# Mutational analysis of a minibinder against ribonuclease P protein component 2

The target was ribonuclease P protein component 2 from a Candidatus Woesearchaeota archaeon.

Target sequence: MQKKTKIKVLTPTLREKKRYLVYSVDYFGNKASESLKLKNTMNKGLLDFLGTFGYASAGVMFIKGSGKKGILRVDRKHVDHVRTSLMTVKKIDSKDITIRCLGLSGSVNKANQIYESI

Starting minibinder sequence: SAAQRALRRRRRELEAQIEHQASYPMDILDPEELEERLESAEVFLRKMRAVMEEHLRSEAARLGIPFQ

Predicted starting complex, target first:
Amino acid sequence: MQKKTKIKVLTPTLREKKRYLVYSVDYFGNKASESLKLKNTMNKGLLDFLGTFGYASAGVMFIKGSGKKGILRVDRKHVDHVRTSLMTVKKIDSKDITIRCLGLSGSVNKANQIYESI
Amino acid sequence: SAAQRALRRRRRELEAQIEHQASYPMDILDPEELEERLESAEVFLRKMRAVMEEHLRSEAARLGIPFQ
């Protein structure tokens, strides 16, 4: 049995292996697409850019979203890979779009706060 | 070759996309993320170009052509 001094030197962000990436979609005044259509388009862009292995390694999970904004959970070490991949997604339903990565947090609660503020 | 020309076009396209996005780096970071990640337009460009080079190198390998 060991005696331990209780040390709380914890920021959840430093210990989390996942990050929550908050994005928005600019439709340039056109009508937004449905959330499922956007999700499928984003997944295709991620797979096309990262490849099957790279996509799997990035650990992408769609946490929530609409056709205009959302939150992805991503492995900490692949945030920039995912950000870059999303920049290559230029069209949905023949409409021009831009996906902007606006926020990042290791906490889902803080990611939700960012999501609500945009 | 046609493959090499396609790869150069892809590079130019990606570079243009990265430059366009440089005016929109991440604006809202959890304070804990700021210590781990410092984000300015210059830092953003450097990071995204590194990812772009990795991607293009992988594409060249997949196409069986020299990465340039």
């Amino acid at each position: 049995m060991q005696k331990k001094t209780k040390i709380k030197v914890l920021t959840p962000t430093l210990r989390e292996k996942k990050r929550y990436l908050v994005y928005s979609v600019d439709y340039f005044g056109n009508k937004a697409s449905e959330s499922l259509k956007l999700k499928n388009t984003m997944n295709k862009g991620l797979l096309d850019f990262l490849g099957t292995f790279g996509y799997a390694s990035a650990g992408v999970m769609f946490i929530k979203g609409s056709g205009k904004k959302g939150i992805l959970r991503v492995d900490r070490k692949h945030v920039d890979h995912v950000r870059t991949s999303l920049m290559t997604v230029k069209k949905i339903d023949s409409k021009d779009i831009t996906i902007r990565c606006l926020g990042l947090s290791g906490s889902v609660n803080k990611a939700n706060q960012i999501y609500e503020s945009i | 070759s046609a493959a090499q020309r396609a790869l150069r076009r892809r590079r130019r396209e990606l570079e243009a996309q990265i430059e366009h996005q440089a005016s929109y780096p991440m604006d809202i970071l959890d304070p804990e993320e700021l210590e781990e990640r410092l984000e300015s337009a210059e830092v953003f460009l450097r990071k995204m170009r590194a990812v772009m080079e990795e991607h293009l190198r992988s594409e060249a390998a997949r196409l069986g052509i020299p990465f340039q």

All structures and binding outcomes described here are predictions from computed models, not measurements.

## The helices and adjoining loops

The starting design served as the first parent, the best design so far. In L14R/E32N, binder L14 on the first helix had rested against target F49, while the loop residue E32 had touched target T11 and hydrogen-bonded to T13. For this variant, the predicted strength of binding shrank sharply. No reliable bound arrangement emerged. A charge beside the aromatic ring may have been unfavourable, but the shortened loop side chain could also have contributed.

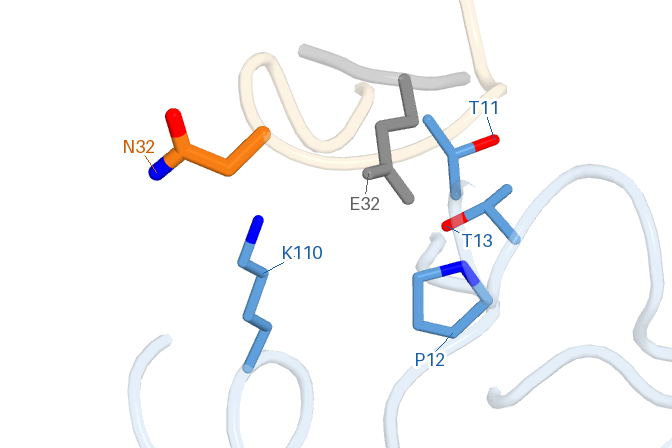
E32N overlaid on the parent's pose near target T11, P12, T13 and K110, with the old side chain gray, the new one orange and target residues blue. Throughout, dashed lines are the polar contacts of just the one model drawn; the text goes by what most predictions agree on, which may be fewer bonds.

V51Q/E54S altered the second helix, where V51 sat among target F49, D80, H81 and T84, and E54 hydrogen-bonded to H81. Relative to the parent, predicted binding deteriorated greatly, and the binder could not be placed with confidence. Glutamine was plausibly too long and polar for the valine's niche, and serine too short to reach H81.

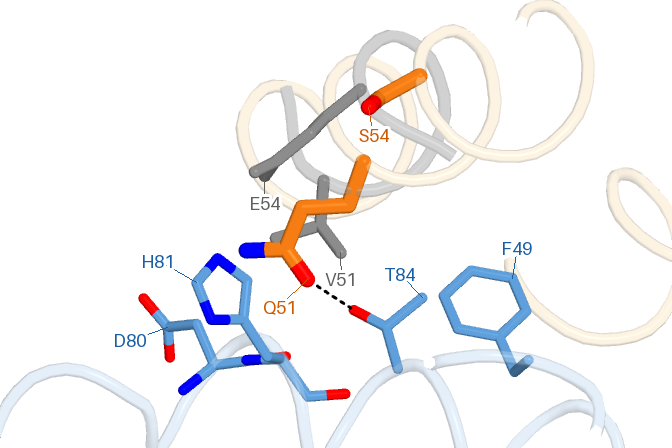
V51Q and E54S with target F49, D80, H81 and T84.

On the same helix, F44Y/K47Y replaced a phenylalanine lying against target R83 and a lysine lying against target D80. The variant's predicted affinity sank far below the parent's. Its position on the target was uncertain, although losing a positive charge beside D80 offered one possible explanation.

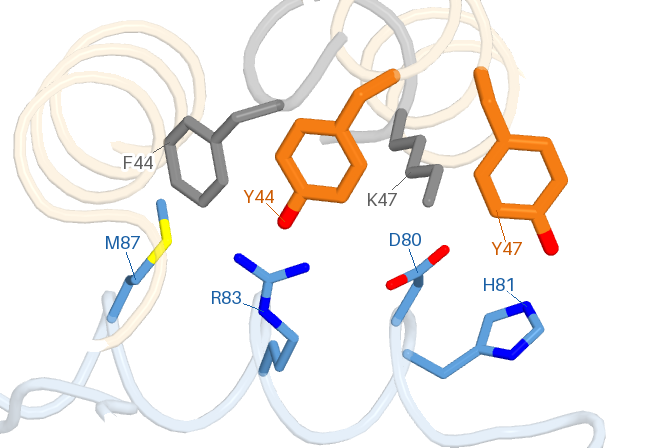
F44Y and K47Y overlaid on the parent's pose, with target D80, H81, R83 and M87.

Y24F/K47L removed the hydroxyl from a loop tyrosine that leaned on target R100, and made the neighbour of target D80 hydrophobic. The computed strength of binding fell steeply, again without a dependable model of the complex. Both variants that neutralised position 47 had now fared badly, which suggested a preference for a cation, though each carried a second mutation.

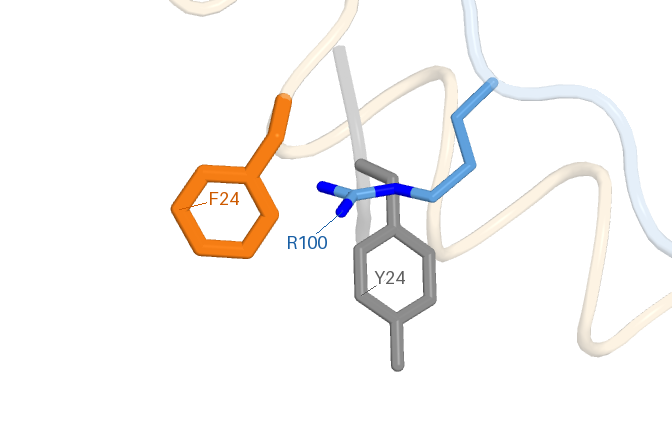
Y24F beside target R100.

I18L/H55G changed a residue on each helix. I18 had contacted target M87, and H55 had lain against target F49 and hydrogen-bonded to its backbone. Compared with the parent, predicted binding deteriorated, and no binding mode was well defined. Glycine removes the side chain and tends to destabilise helices, but its effect could not be separated from that of the leucine.

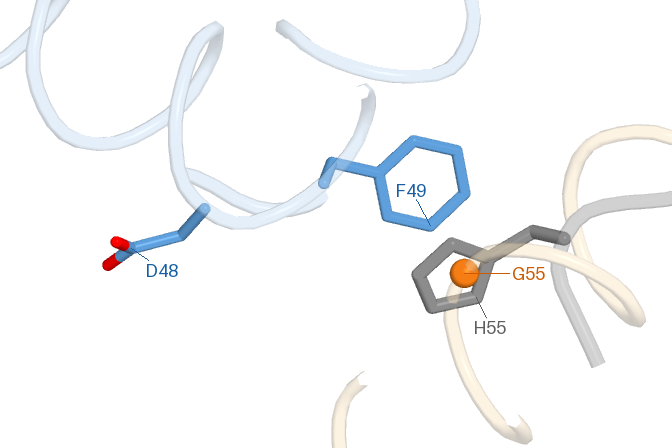
H55G near target D48 and F49.

Q21M/F44Y involved the neighbour of target R83 together with Q21, a first-helix residue that touched target M87 and hydrogen-bonded to the backbone of I99. This variant's modelled affinity dropped below the parent's. Y44 still met R83, and M21 contacted target M87 and T98 but could not bond to I99. Binder Q17 gained a hydrogen bond to the M87 backbone, while binder D27 lost its backbone pairing with target L102. The lost polar anchors probably outweighed the gains.

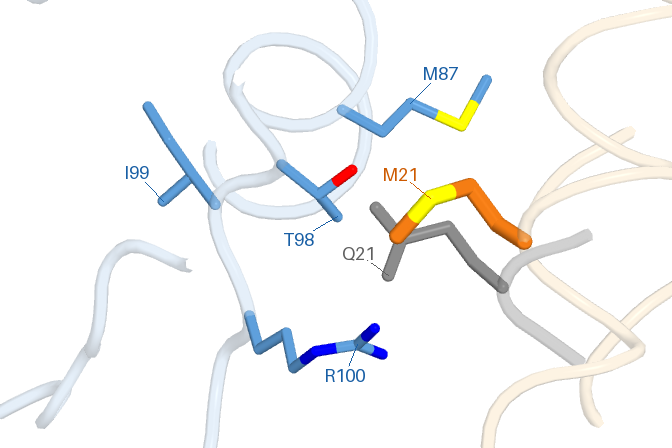
Q21M among target M87, T98, I99 and R100.

Y24L alone exchanged the ring lying on target R100 for an aliphatic side chain. The predicted strength of binding shrank. Leucine still reached R100, and binder H20 gained a hydrogen bond to target T98, but binder M26 drew away from target R83, C101 and L104. The tyrosine may therefore have helped to hold the loop so that M26 could settle into place.

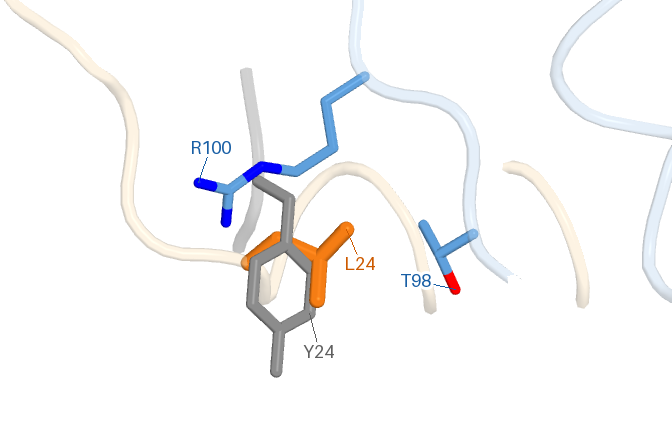
Y24L near target T98 and R100, with the old binder superimposed on the new pose.

## The edge strand and its surroundings

P31V/K47R paired a mutation at a loop proline that had no persistent target contact with another at the lysine beside target D80. Relative to the parent, predicted binding improved, and this variant became the new parent. V31 touched target G106, and R47 stayed against D80 despite lying near the like charge of target R83. Arginine preserved the positive charge, while valine added a contact and may have freed the backbone next to the binder's strand. Either could have been responsible.

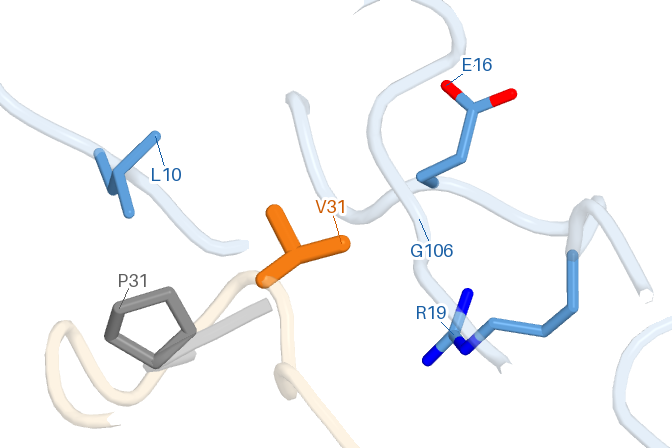
P31V near target L10, E16, R19 and G106, with the old binder superimposed on the new pose.

D27K/L29Y lay within that strand. In the current parent, the backbone of D27 paired with target L102 and L104, while L29 paired with L104 and touched target K110. The variant's predicted affinity rose above the parent's, and both mutations were carried forward. The backbone pairing survived, and Y29 spread across target S105, K110 and I114, although binder Q17 lost contact with target K90 and binder F44 with R83. The larger ring may have covered more surface, and removing the aspartate may also have helped, since strands generally accommodate it poorly.

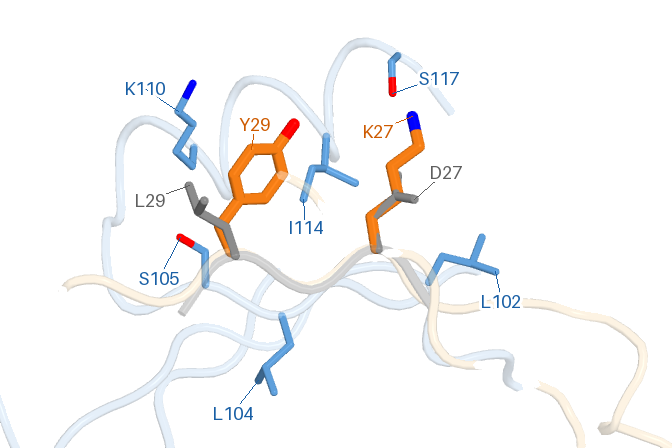
D27K and L29Y with target L102, L104, S105, K110, I114 and S117.

In L14W/M26D, the leucine had only grazed target F49 and T88, whereas the methionine had nestled among target R83, C101, L102, G103 and L104. For this variant, the computed strength of binding shrank markedly. W14 made fuller contact with F49 and T88, and D26 formed a salt bridge with R83 but otherwise touched only C101. Binder Q17, I18 and I28 gained contacts, while Y24 and H55 lost their hydrogen bonds to the target. A short, charged side chain probably could not replace the methionine's packing, though the bulky tryptophan may have shared the blame.

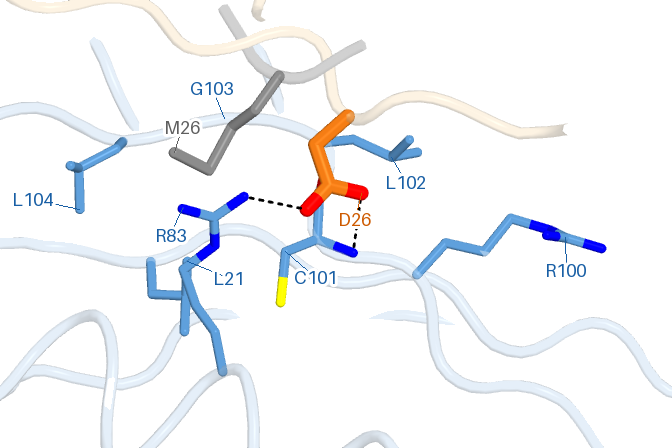
M26D among target L21, R83, R100, C101, L102, G103 and L104.

## The rim and centre of the helical face

H20E changed a first-helix histidine that only brushed target T98 and R100. Against the parent, predicted binding improved, and the mutation was retained in the next parent. E20 formed a salt bridge with target K90. Because nothing else was mutated, the gain belonged to this position, most likely because an acid complemented the basic rim of the site without displacing an important contact.

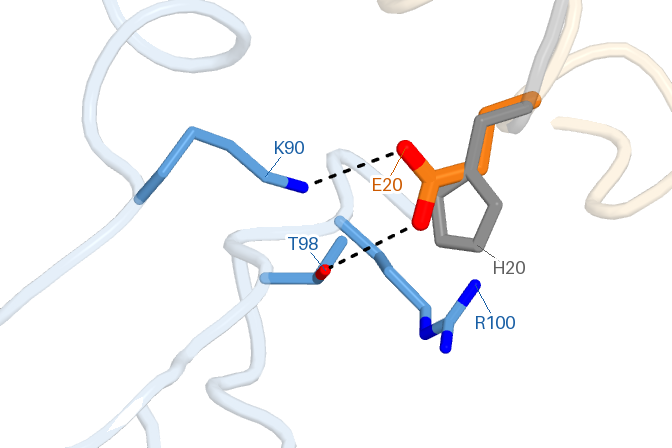
H20E with target K90, T98 and R100.

K27R/M48F combined the strand residue paired with target L102 and L104 and a second-helix methionine surrounded by target D80, R83, T84 and M87. The variant's modelled affinity sank well below the parent's. R27 kept the pairing and added a hydrogen bond to target S117, and F48 had the same neighbours as the methionine. Binder R47 gained a salt bridge to D80, while binder L14 left target F49. These contacts did not explain so large a loss, although a rigid ring may have fitted less well than a flexible chain.

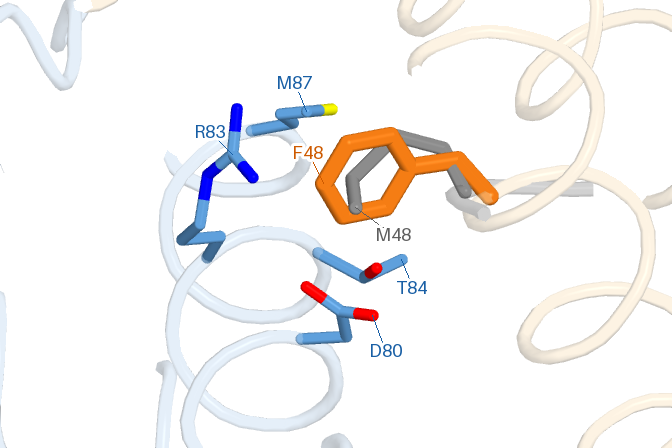
M48F among target D80, R83, T84 and M87.

R10I/E54Q replaced a first-helix arginine at the fringe of target F49 and T88, along with the glutamate bonded to target H81. The predicted strength of binding fell sharply. The binder adopted a different pose, with I10 against target D80, R83, T84 and M87, the patch formerly held by M48, and Q54 without a lasting contact. A new hydrophobic spot, perhaps together with a weakened link to H81, may have favoured this rearrangement.

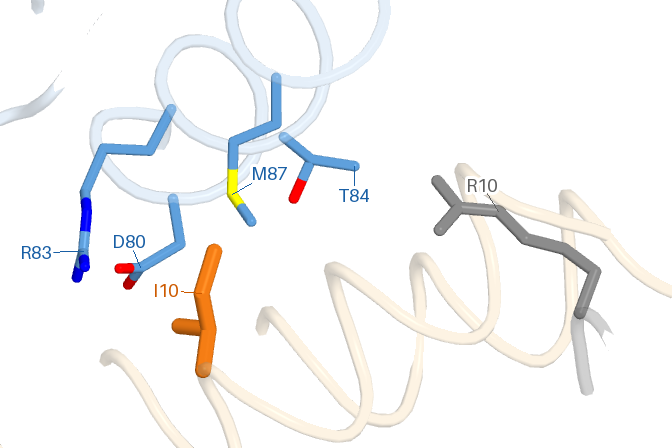
R10I with target D80, R83, T84 and M87, the old binder being superimposed on the new pose.

H55D tested the histidine that touched target F49 and hydrogen-bonded to its backbone. Relative to the parent, predicted binding persisted essentially unchanged, and the mutation was not kept. D55 still touched F49 but lacked the bond. Binder Q17 met target M87 and binder E20 formed a salt bridge with target R100, while the binder's L14 and Y29 lost contact with target F49 and I114, respectively. The histidine's bond thus appeared dispensable, or its loss was offset elsewhere.

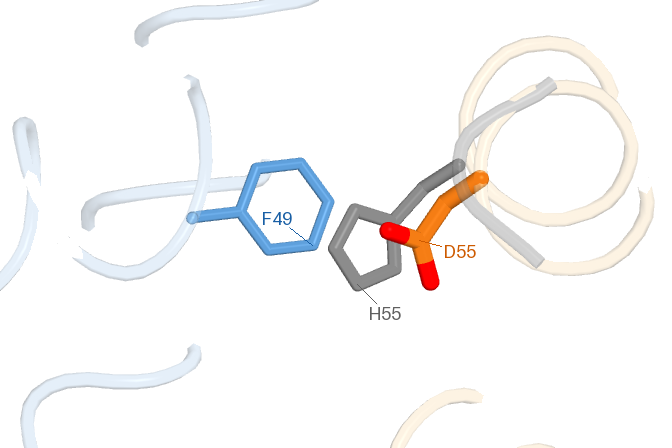
H55D beside target F49.

## The first helix and other contact positions

Q21R/Y24L altered neighbouring contacts on the target's strand. Q21 had touched target M87 and R100 and bonded to the I99 backbone, and Y24 by now both lay on R100 and hydrogen-bonded to it. The variant's predicted affinity dropped below the parent's. R21 retained the M87 contact and the I99 bond but brought a positive charge close to R100, while L24 touched R100 without bonding to it. Binder E20 gained a salt bridge with R100. Since Y24L had already been unfavourable alone, any added cost of charge repulsion remained uncertain.

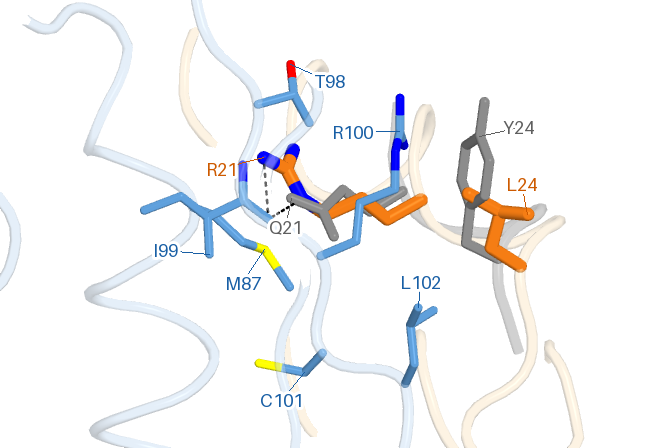
Q21R and Y24L with target M87, T98, I99, R100, C101 and L102.

L14K/E33M changed the leucine against target F49 and a loop glutamate that had no stable contact in this parent. For this variant, the computed strength of binding shrank greatly, and the modelling settled on no trustworthy arrangement. The result echoed the L14R variant and suggested that position 14 tolerated a positive charge poorly, although neither mutation was tested alone.

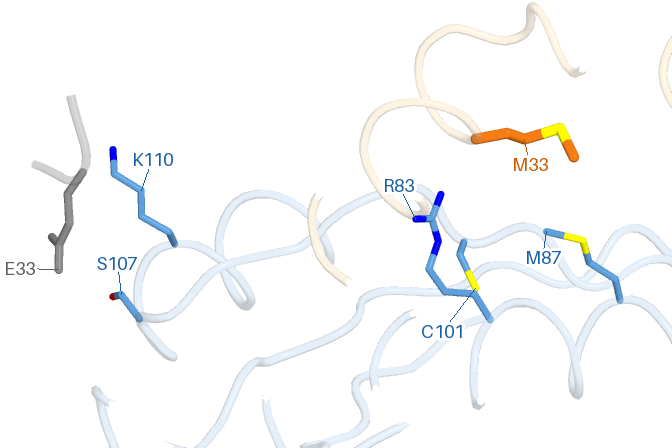
E33M overlaid on the parent's pose, with target R83, M87, C101, S107 and K110 drawn.

R10N/Y29I replaced the arginine that skimmed target F49 and T88, and the strand tyrosine that paired with target L104 and covered K110 and I114. Compared with the parent, predicted binding held about steady, and the parent was retained. N10 made no consistent contact, whereas I29 preserved the tyrosine's interactions and added a backbone hydrogen bond to target S105. Small shifts elsewhere included binder L14 moving from target F49 to T84 and binder M48 leaving T84. Position 29 apparently did not require a ring, and R10 seemed to contribute little.

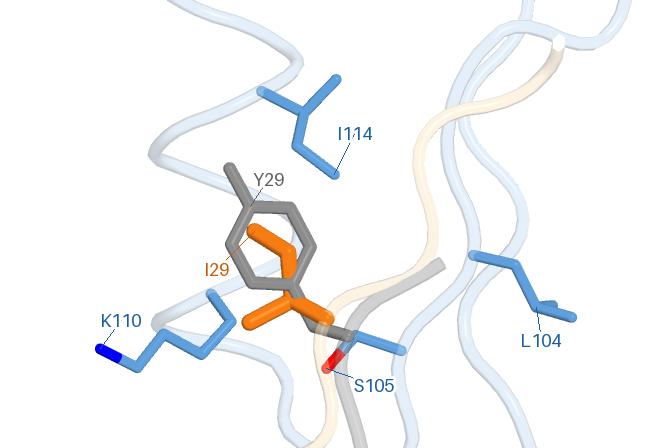
Y29I with target L104, S105, K110 and I114.

Q21D shortened and charged the glutamine that touched target M87 and R100 and bonded to the backbone of I99. The variant's modelled affinity sank below the parent's. D21 kept the M87 contact and formed a salt bridge with R100, but the I99 bond disappeared. Charge pairing seemingly did not make up for losing a side chain with the length and hydrogen-bond donor to engage the target's backbone.

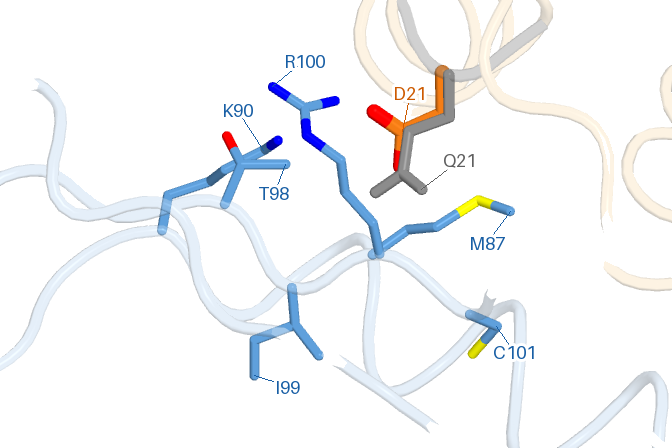
Q21D among target M87, K90, T98, I99, R100 and C101.

R10K/M48P combined a conservative change at the edge of target F49 and T88 with replacement of the methionine set among target D80, R83, T84 and M87. The predicted strength of binding fell steeply, and no convincing complex was obtained. Proline was the likelier cause, since it would both disrupt the second helix and vacate a central contact.

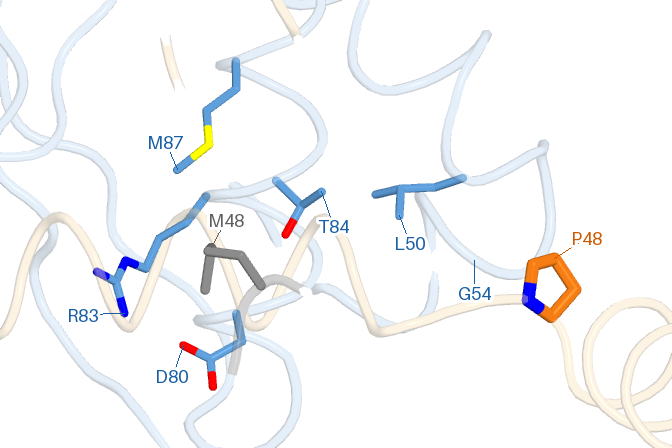
M48P overlaid on the parent's pose, with target L50, G54, D80, R83, T84 and M87.

## The interface as a whole

The best design overall carried H20E/D27K/L29Y/P31V/K47R. It was predicted to bind far more strongly than the starting design, and its interface was modelled with confidence.

Final minibinder sequence: SAAQRALRRRRRELEAQIEEQASYPMKIYDVEELEERLESAEVFLRRMRAVMEEHLRSEAARLGIPFQ

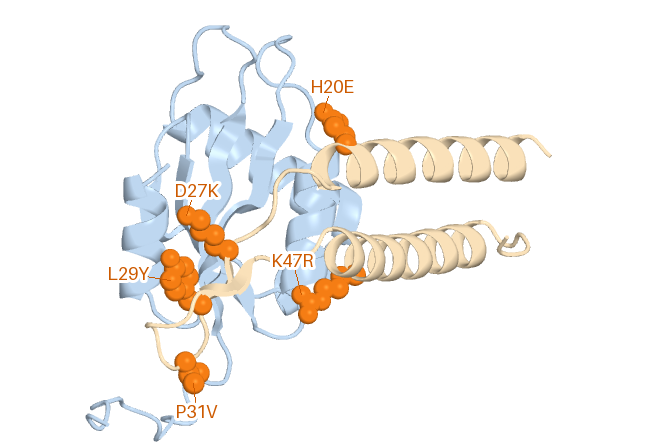
The final complex, with the target pale blue, the binder pale orange and the side chains that differ from the start shown as orange spheres.

The predictions favoured a binder that engaged the target's helical face and its strand edge together. On the helical face, the preferred designs had a flexible methionine at binder position 48 against target D80, R83, T84 and M87, a compact valine at 51 and a leucine at 14 near target F49. Around these lay a cation at 47 beside target D80 and a glutamate at 54 bonded to target H81. These preferences came from paired mutations and were correspondingly tentative.

Along the strand edge, the models favoured backbone pairing of binder positions 27 and 29 with target L102 and L104, a methionine at 26 against target C101 to L104, and a tyrosine or isoleucine at 29 over target K110 and I114. Single mutations gave the clearest support to a glutamate at 20 near target K90, a glutamine at 21 bonded to the backbone of target I99, and a tyrosine at 24 against target R100.

The predictions weighed against variants with a positive charge at binder position 14, an uncharged residue at 47, a ring or proline at 48, or an exposed hydrophobic residue at 10. A new salt bridge was favourable where it replaced a marginal contact, as at position 20, but not where it displaced a backbone hydrogen bond or close packing, as at 21 and probably 26.